# Tuning an antibody against a Caballeronia PDZ domain-containing protein

The target is a PDZ domain-containing protein from Caballeronia, possibly just one domain of it. The site spans a helix near the C-terminus and the neighbouring loops, a mix of aromatic, charged and small residues.

Target sequence: MRQDIEVGDHLLAINVEQKYNPADKAEAIGFNVRVIVTRHDGMPVRGSTLAEDSGELTGAHGPYTTVADAIAHGESWGRHFVARILGGAV

Starting antibody Fv: VH: QVHLQQSGAELLRPGTSVKMSCKASGYTFTRYFIGWTKQRPGHGLEWIGDILPGYDVINYNEKFKGKATLTADKSSSTAYMQFSSLTSEDSAIYYCARLNLYGPPVFAMDYWGQGTSVTVSS VL: DIILTQDELSNPVTSGESVSISCRSSKSLVDGSGDIYLNWFLQRPGQSPQLLIYLASNRLSGVSDRFSGSGSGTDFTLEISRVKAEDVGVYYCQQTYEVRLTFGGGTKLEIK

The predicted pose of the binder on its target:
């Protein structure tokens, strides 16, 4: 599942995947979220880096119970990341 | 294993400058901010700023703009902070810390250097 | 700036007791997803700060389950059950809600 969200000149590509128990791949244990940050104009996000990859964001709240929760936290992460790159408030 | 090794203690005169270092190991240096904090007795912990190595995204506490200069050297995985025009109010312990953006722990200073003691004497 | 206020503890704590440490924020630290950008640190005498709790309530791996963070909005609490000698030091809250980070003034824990 993917949802794209625009934050000013940046695009958050929010990717949600079903997570399975590593010991039992038939057992679903929730959702993981991963965010790819790019710029609309094709310029680098940071230095020479064209896209920033969050990795799995299962942090404090994951794996998430619903796709909607995973997307909300992916968006939250993306907005905070962009704010720090721009030096602005969230 | 993430480790931040800071440079040694400094004894300096007023009006001079100091440059201290924070050498990082055990992680991808260019993916994480290195933040700097000041600790004076009676003033608590105070964030000075942080730097994302590479194409230097630098965030400064307004109070320290013009006073502090943050830089980083990717080839040695070392972050630097320079203070200019030292006064006795700059006497403190200065810490570097990694700001983890990704998680866990997300948006937290998860690893700290041992601190650099700076003493400015008249 | 987001101002974080921590109260002093009234008295030294008896070993084995529980203690609550407060942190109050001048602004809400909750974002639109419900994430709460408040961290807790312990600084033992002569040591660097160490992270205990992130996002208000999540213990860092390796931190004792005697530590528990709670709160929402502007009022936060760190609970320490069965206080031990190793818990002595200064406890700081920190917000990462804004790019400009701030710390509370610290709360000193002493054991009598």
């Amino acid at each position: 599942m993917r949802q794209d969200i625009e934050v000013g000149d940046h695009l958050l590509a929010i990717n949600v995947e079903q997570k399975y128990n590593p010991a039992d791949k038939a057992e679903a244990i929730g959702f993981n979220v991963r965010v790819i940050v790019t710029r609309h104009d094709g310029m680098p996000v940071r230095g020479s880096t064209l896209a920033e990859d969050s990795g799995e964001l299962t942090g404090a709240h994951g794996p998430y119970t619903t796709v909607a929760d995973a997307i909300a936290h992916g968006e939250s992460w993306g907005r905070h990341f962009v704010a720090r790159i721009l030096g602005g408030a969230v | 294993q993430v480790h931040l090794q800071q440079s040694g203690a400094e004894l300096l005169r007023p009006g001079t400058s100091v440059k201290m270092s924070c050498k990082a190991s055990g992680y991808t240096f260019t993916r994480y901010f290195i933040g700097w904090t000041k600790q004076r007795p009676g003033h608590g912990l105070e964030w000075i700023g942080d730097i994302l190595p590479g194409y230097d995204v630098i965030n400064y506490n307004e109070k320290f703009k013009g006073k502090a200069t943050l830089t980083a050297d990717k080839s040695s995985s070392t972050a630097y902070m320079q203070f200019s025009s030292l006064t006795s109010e700059d006497s403190a312990i200065y810490y570097c810390a990694r700001l983890n953006l990704y998680g866990p722990p997300v948006f937290a200073m998860d690893y700290w250097g041992q601190g650099t003691s700076v003493t400015v004497s008249s | 700036d987001i101002i974080l206020t921590q109260d002093e503890l009234s008295n030294p704590v008896t070993s084995g007791e529980s203690v609550s440490i407060s942190c109050r924020s001048s602004k809400s630290l909750v974002d639109g997803s419900g994430d709460i950008y408040l961290n807790w640190f312990l600084q033992r005498p002569g040591q660097s700060p160490q992270l205990l709790i992130y996002l208000a309530s999540n213990r860092l791996s390796g931190v004792s389950d005697r530590f528990s963070g709670s709160g929402s909005g502007t009022d936060f609490t760190l609970e320490i059950s069965r206080v031990k000698a190793e818990d002595v030091g200064v406890y700081y809250c920190q917000q990462t809600y804004e790019v400009r980070l701030t710390f509370g003034g610290g709360t000193k824990l002493e054991i009598k």

Every structure and every verdict on binding here comes from computation, not experiment. Antibody residues carry HC (heavy chain) or LC (light chain), and unlabelled residues belong to the target. Numbering runs sequentially along each chain. Each mutant is built on and compared with the current lead, initially the starting design.

## Along the helix

What does HC F107L with LC L101W do? The modelled interface deteriorates sharply. HC Phe107 in CDR-H3 lies against Trp77 and His80, while LC Leu101 in CDR-L3 only grazes Arg84. The mutant cannot be placed reliably, so the lost aromatic ring, the added bulk or both could be responsible.

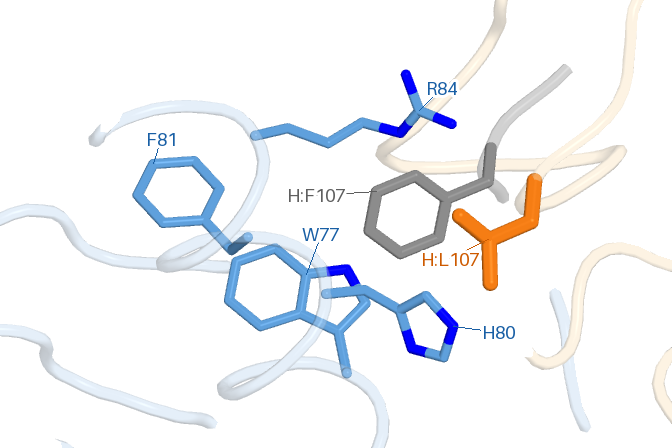
HC F107L beside Trp77, His80, Phe81 and Arg84, with the old side chain gray, the new one orange and target residues blue. The close-ups each come from a single predicted structure, whose polar contacts are dashed; some don't hold up in repeat predictions, and the text doesn't count them.

How does LC D35N, in CDR-L1, fare? Predicted binding is about the same. The aspartate hydrogen-bonds to His61 and His73, whereas the neutral asparagine rests on Ala72 and bonds to its backbone. The pose shifts, trading HC contacts with Arg46 and Asp53 for packing on Ile85. The current lead stays.

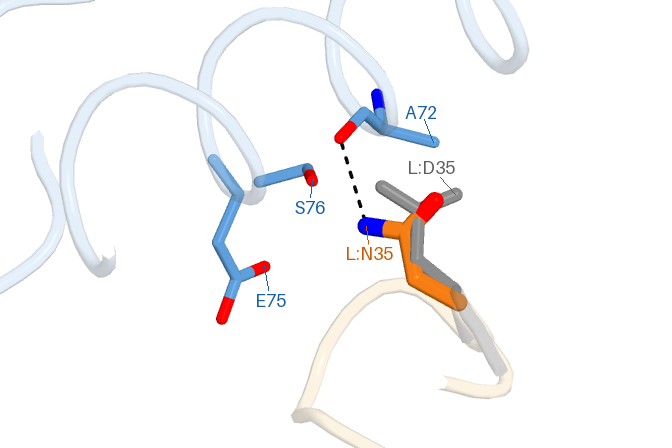
LC D35N near Ala72, Glu75 and Ser76, with the old binder laid onto the new pose.

And LC D31Y, in the same loop? The prediction hardly moves, and the mutation is not kept. A hydrogen bond to Ser76 gives way to a ring lying across Ser76, Arg79 and His80, so packing may make up for the lost polar contact.

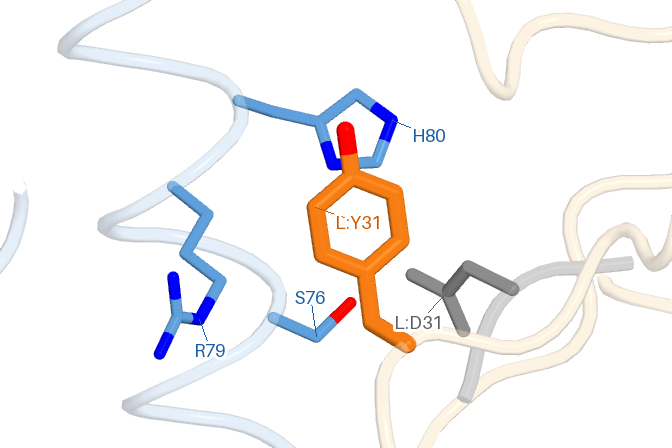
LC D31Y beside Ser76, Arg79 and His80.

## CDR-H3 and the surrounding loops

What comes of HC Y102F with LC L101V? This mutant is predicted to bind more weakly. HC Tyr102 hydrogen-bonds to Glu52 and packs against Ser54 and Trp77. Phenylalanine, lacking the hydroxyl, keeps only Trp77. LC Val101 skims Arg84 as leucine did, which points toward the HC mutation without isolating it.

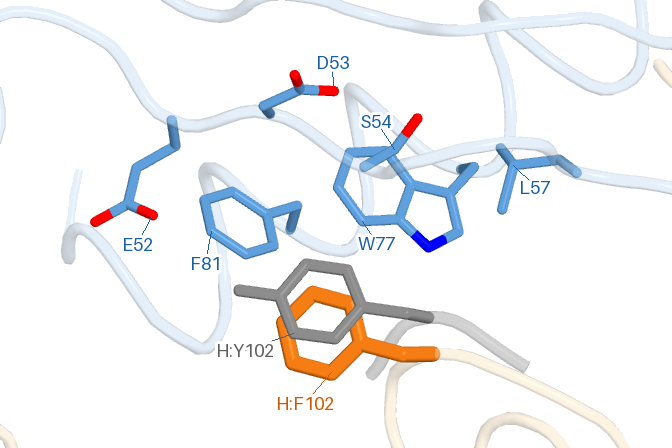
HC Y102F among Glu52, Ser54, Trp77 and Phe81.

What about HC P104R? It comes out far behind in the prediction. The proline just brushes Gly59, and the mutant has no dependable pose. So light a contact cannot explain the drop; proline's rigidity may shape CDR-H3, or arginine may not fit.

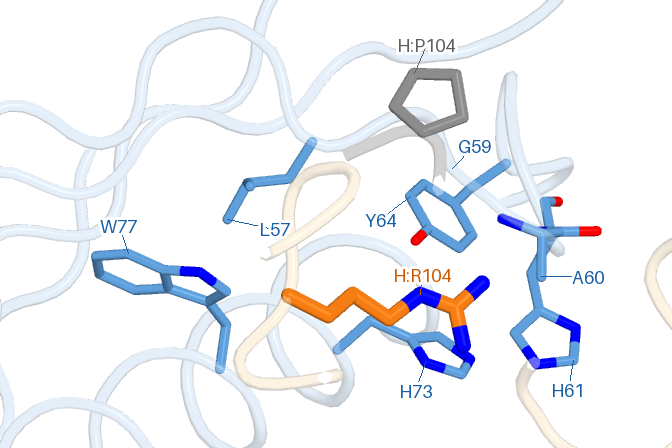
HC P104R near Gly59, Ala60, His61 and Trp77, with the mutant laid onto the earlier design's pose.

How does HC Y102V do on its own? It is a poorer predicted binder. Valine still touches Ser54 and Trp77 but cannot bond to Glu52, and HC Arg31 loses its bond to the Asp53 backbone. Both replacements so far lack tyrosine's hydroxyl, suggesting that greasy packing alone falls short here.

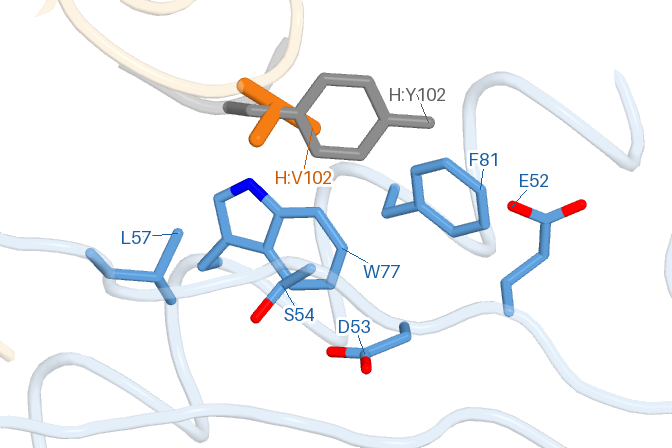
HC Y102V among Glu52, Ser54, Trp77 and Phe81.

What does HC Y55I do in CDR-H2? The modelled interface holds level. Tyrosine lies against Gly47 and isoleucine against neighbouring Arg46, apparently an even exchange. The current lead keeps its tyrosine.

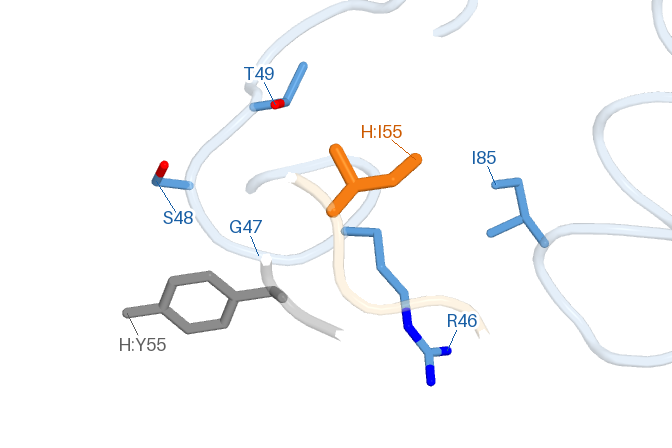
HC Y55I beside Arg46, Gly47 and Ile85.

Does LC D31Q change the picture? Predicted binding is essentially unchanged, so aspartate stays. The longer, neutral glutamine gives up the Ser76 hydrogen bond and only grazes that residue. With tyrosine also tolerated, this particular bond looks dispensable.

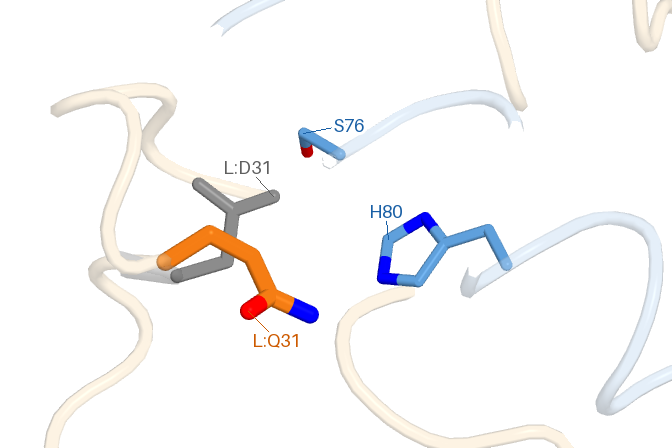
LC D31Q beside Ser76 and His80.

What happens with HC V106R, in CDR-H3? The modelled interface improves, and this mutant becomes the current lead. Valine scarcely reaches Trp77, while arginine hydrogen-bonds to Tyr64 and the Thr58 backbone. Its long side chain and hydrogen-donating tip probably suit a loop that valine is too short to engage, outweighing small losses such as the LC contacts with Ala60 and His61.

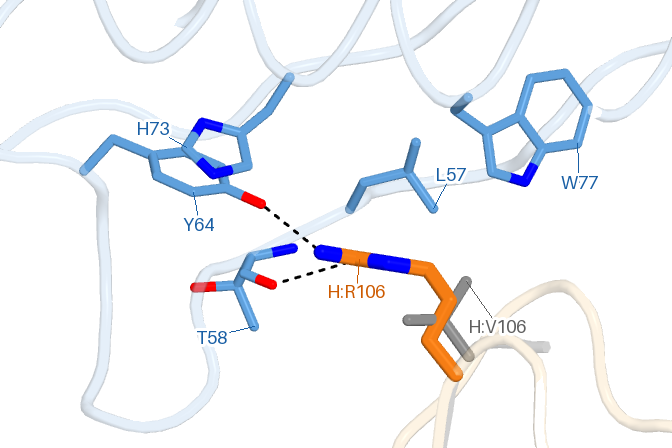
HC V106R among Leu57, Thr58, Tyr64 and Trp77.

## Around Arg84 and Arg46

How does LC T96M, in CDR-L3, compare? It ties with the current lead in the prediction and is set aside. Threonine brushes His80, and the longer methionine adds only a glancing touch on Arg84, seemingly too little to matter.

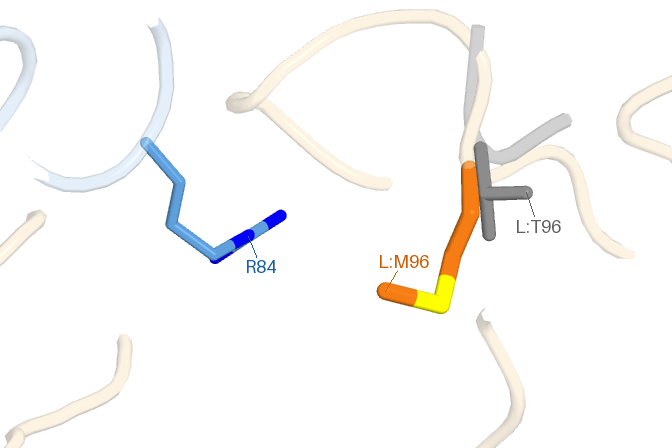
LC T96M next to Arg84.

And nearby LC V99S? Predicted binding stays much the same, and valine is retained. Serine gives up packing on Ala83 but hydrogen-bonds to the Gly88 backbone. Both residues rest on Arg84 and bond to it through their own backbone, which may explain the tolerance.

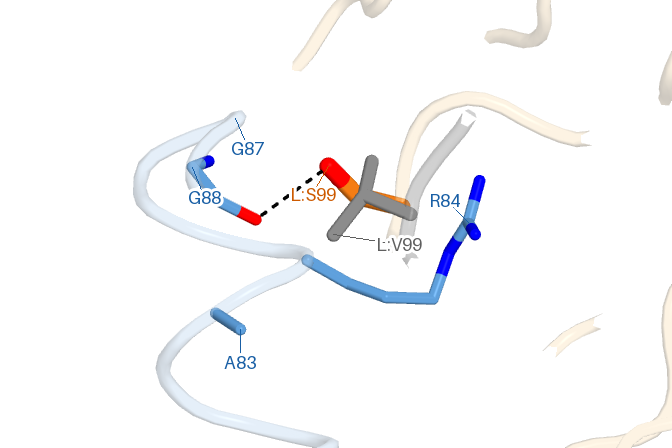
LC V99S beside Ala83, Arg84 and Gly88.

What does HC N59Y bring to CDR-H2? The mutant is predicted to bind much more weakly. Asparagine hydrogen-bonds to the Arg84 backbone, and with tyrosine no trustworthy pose emerges. A large ring may crowd the end of the helix where a compact amide fits.

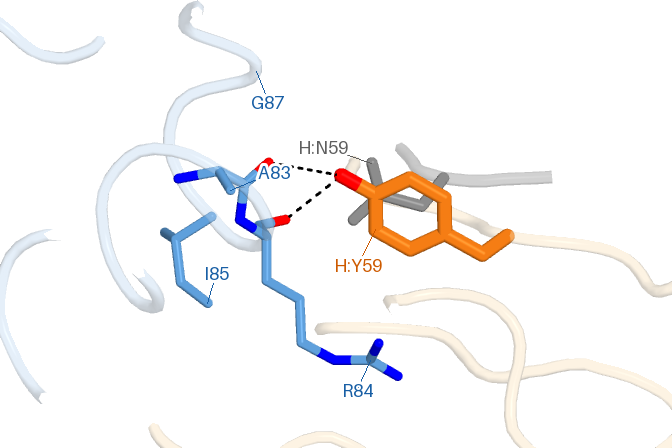
HC N59Y near Ala83, Arg84 and Ile85.

What about HC T30E/P105V, spanning CDR-H1 and CDR-H3? The pair comes out ahead in the prediction, and both mutations join the current lead. HC Glu30 only skims Arg46, losing the backbone hydrogen bond made by threonine, and neither proline nor valine at HC 105 makes steady contact.

The gains lie elsewhere: HC Leu101 and HC Tyr102 pack on Phe81, and HC Gly103 bonds backbone to backbone with Ser54, although HC Arg106 lets go of Thr58. CDR-H3 may settle differently without the proline, but neither mutation can be credited alone.

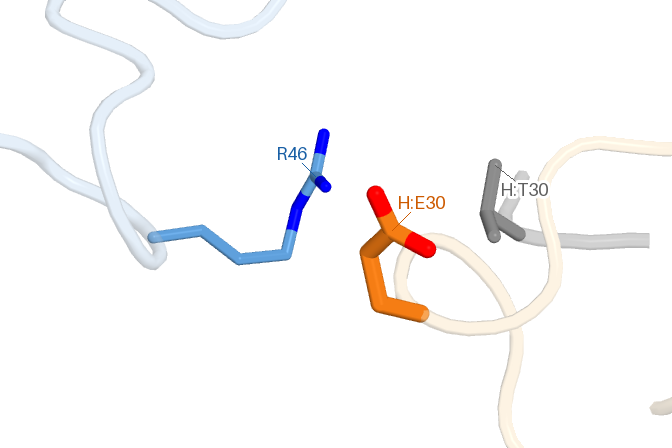
HC T30E next to Arg46.

How does HC V57T, in CDR-H2, fare? It is a better predicted binder and takes over as the current lead. Threonine, nearly valine's shape, keeps the packing on Ile85 and adds a hydrogen bond to its backbone, a natural job for a hydroxyl at a helix end. HC Leu52 also settles on Ile85, while HC Tyr55 reaches Val45 and bonds to Glu52. These gains apparently outweigh losing the HC Asp50 salt bridge and the LC Val99 backbone bond to Arg84.

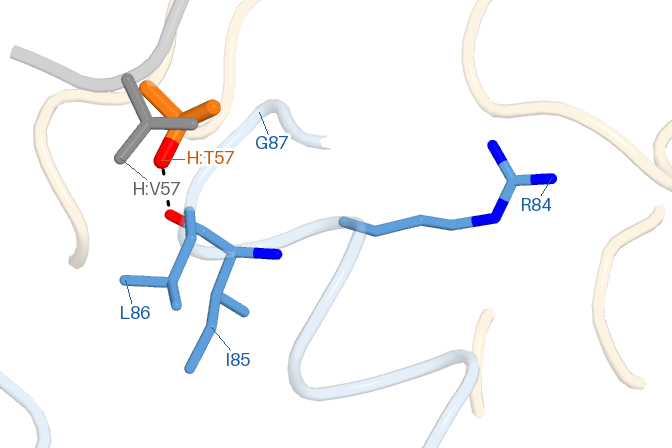
HC V57T beside Arg84, Ile85 and Leu86.

## The flanks and the Glu52 loop

What follows from LC D35N/E98G? The modelled interface deteriorates badly. LC Asn35 again trades His73 for Ala72, and LC Gly98 in CDR-L3 loses the backbone bond that glutamate made to Arg84. The pose shifts, breaking the salt bridge from HC Arg31 to Glu52. LC D35N was neutral earlier, which casts suspicion on the flexible glycine, but that was on a different lead, so the blame stays uncertain.

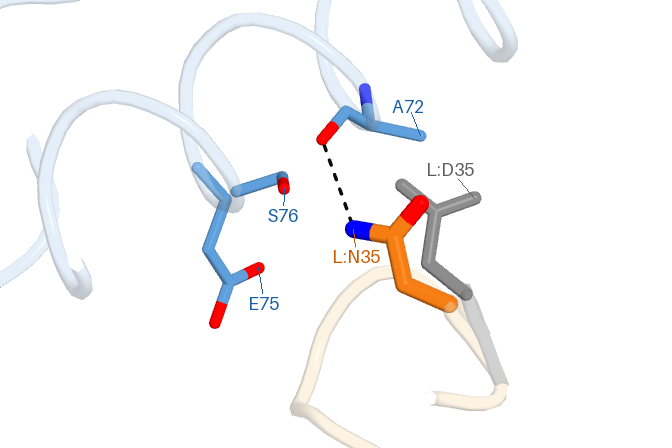
LC D35N near Ala72, Glu75 and Ser76, with the old binder laid onto the new pose.

How about HC Y55L with the framework mutation LC Y54R? This mutant falls behind in the prediction. HC Tyr55 now packs on Val45, Arg46 and Ile85 and bonds to Glu52, whereas leucine merely grazes Ile85. LC Tyr54 lightly touches Ala60 and His61, and arginine finds no steady partner. Isoleucine was tolerated at HC 55 when the tyrosine did less, so the ring may have grown in importance, though the LC mutation could contribute.

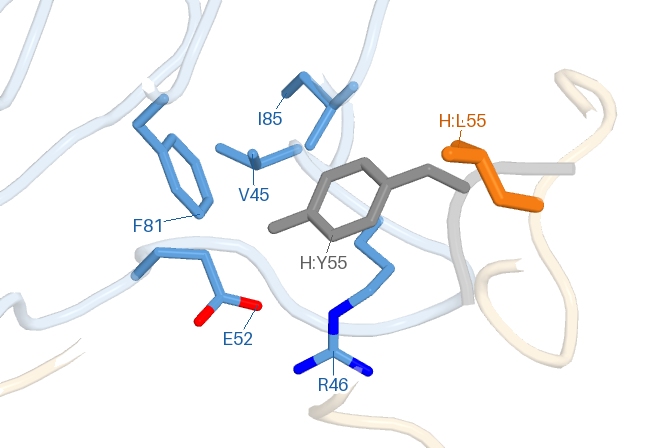
HC Y55L among Val45, Arg46, Glu52 and Ile85.

What does HC Y102N do? It is a far poorer predicted binder. Asparagine hydrogen-bonds to Trp77 but gives up the tyrosine's bond to Glu52 and its packing on Glu52, Ser54, Trp77 and Phe81. The HC Arg31 salt bridge goes too. Taken with phenylalanine and valine, this suggests the position needs a large ring and a polar tip together.

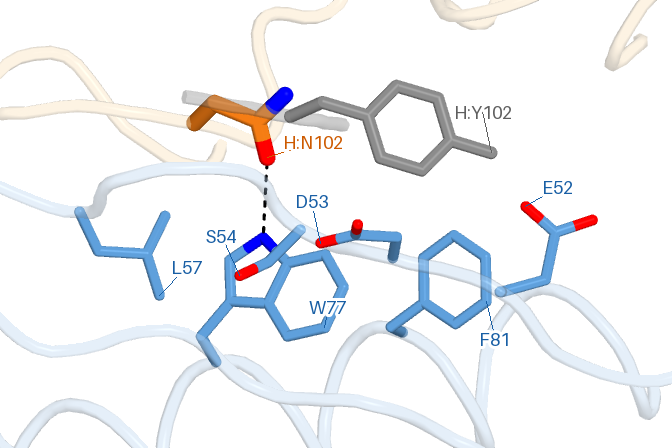
HC Y102N among Glu52, Ser54, Trp77 and Phe81.

## What the target asks of a binder

The best design overall carries HC T30E/V57T/P105V/V106R and an unchanged LC. It comes out far ahead of the start in the prediction, with a confidently modelled interface.

Its sequence: VH: QVHLQQSGAELLRPGTSVKMSCKASGYTFERYFIGWTKQRPGHGLEWIGDILPGYDTINYNEKFKGKATLTADKSSSTAYMQFSSLTSEDSAIYYCARLNLYGPVRFAMDYWGQGTSVTVSS VL: DIILTQDELSNPVTSGESVSISCRSSKSLVDGSGDIYLNWFLQRPGQSPQLLIYLASNRLSGVSDRFSGSGSGTDFTLEISRVKAEDVGVYYCQQTYEVRLTFGGGTKLEIK

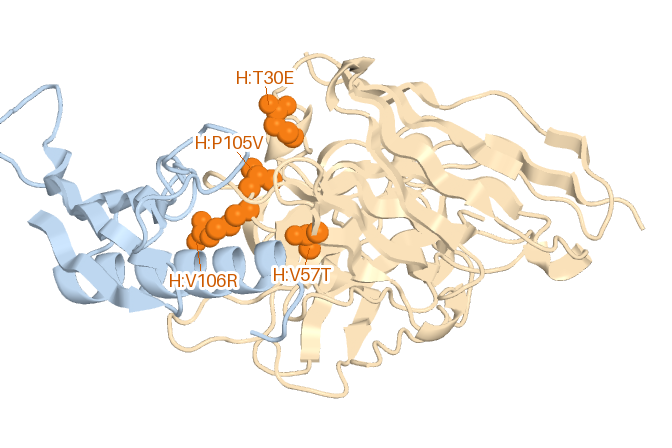
The final complex, with the target pale blue, the binder pale orange and side chains that differ from the start as orange spheres.

The predictions favor hydrophobic cover over Trp77, His80 and Phe81, supplied by HC Leu101, Tyr102 and Phe107. HC Tyr102 has the strongest support, with its ring on this patch and its hydroxyl on Glu52, which HC Arg31 and HC Tyr55 also engage. Around that core, they favor side chains that bond to the target's backbone: a long arginine at HC 106, which ends up on Leu57, and a compact threonine at HC 57 for Ile85. HC Glu30 and HC Val105 are supported only as a pair.

The LC holds His73 and Ser76 through polar CDR-L1 residues and Arg84 through the CDR-L3 backbone. LC positions 31, 96 and 99 tolerate the substitutions tried, without predicted gain.

The predictions argue against replacing HC Tyr102, putting a bulky ring at HC 59 or swapping HC Pro104 for arginine. Shrinking HC Phe107, removing the ring of HC Tyr55 and placing glycine at LC 98 also look risky, though each falls behind only alongside another mutation.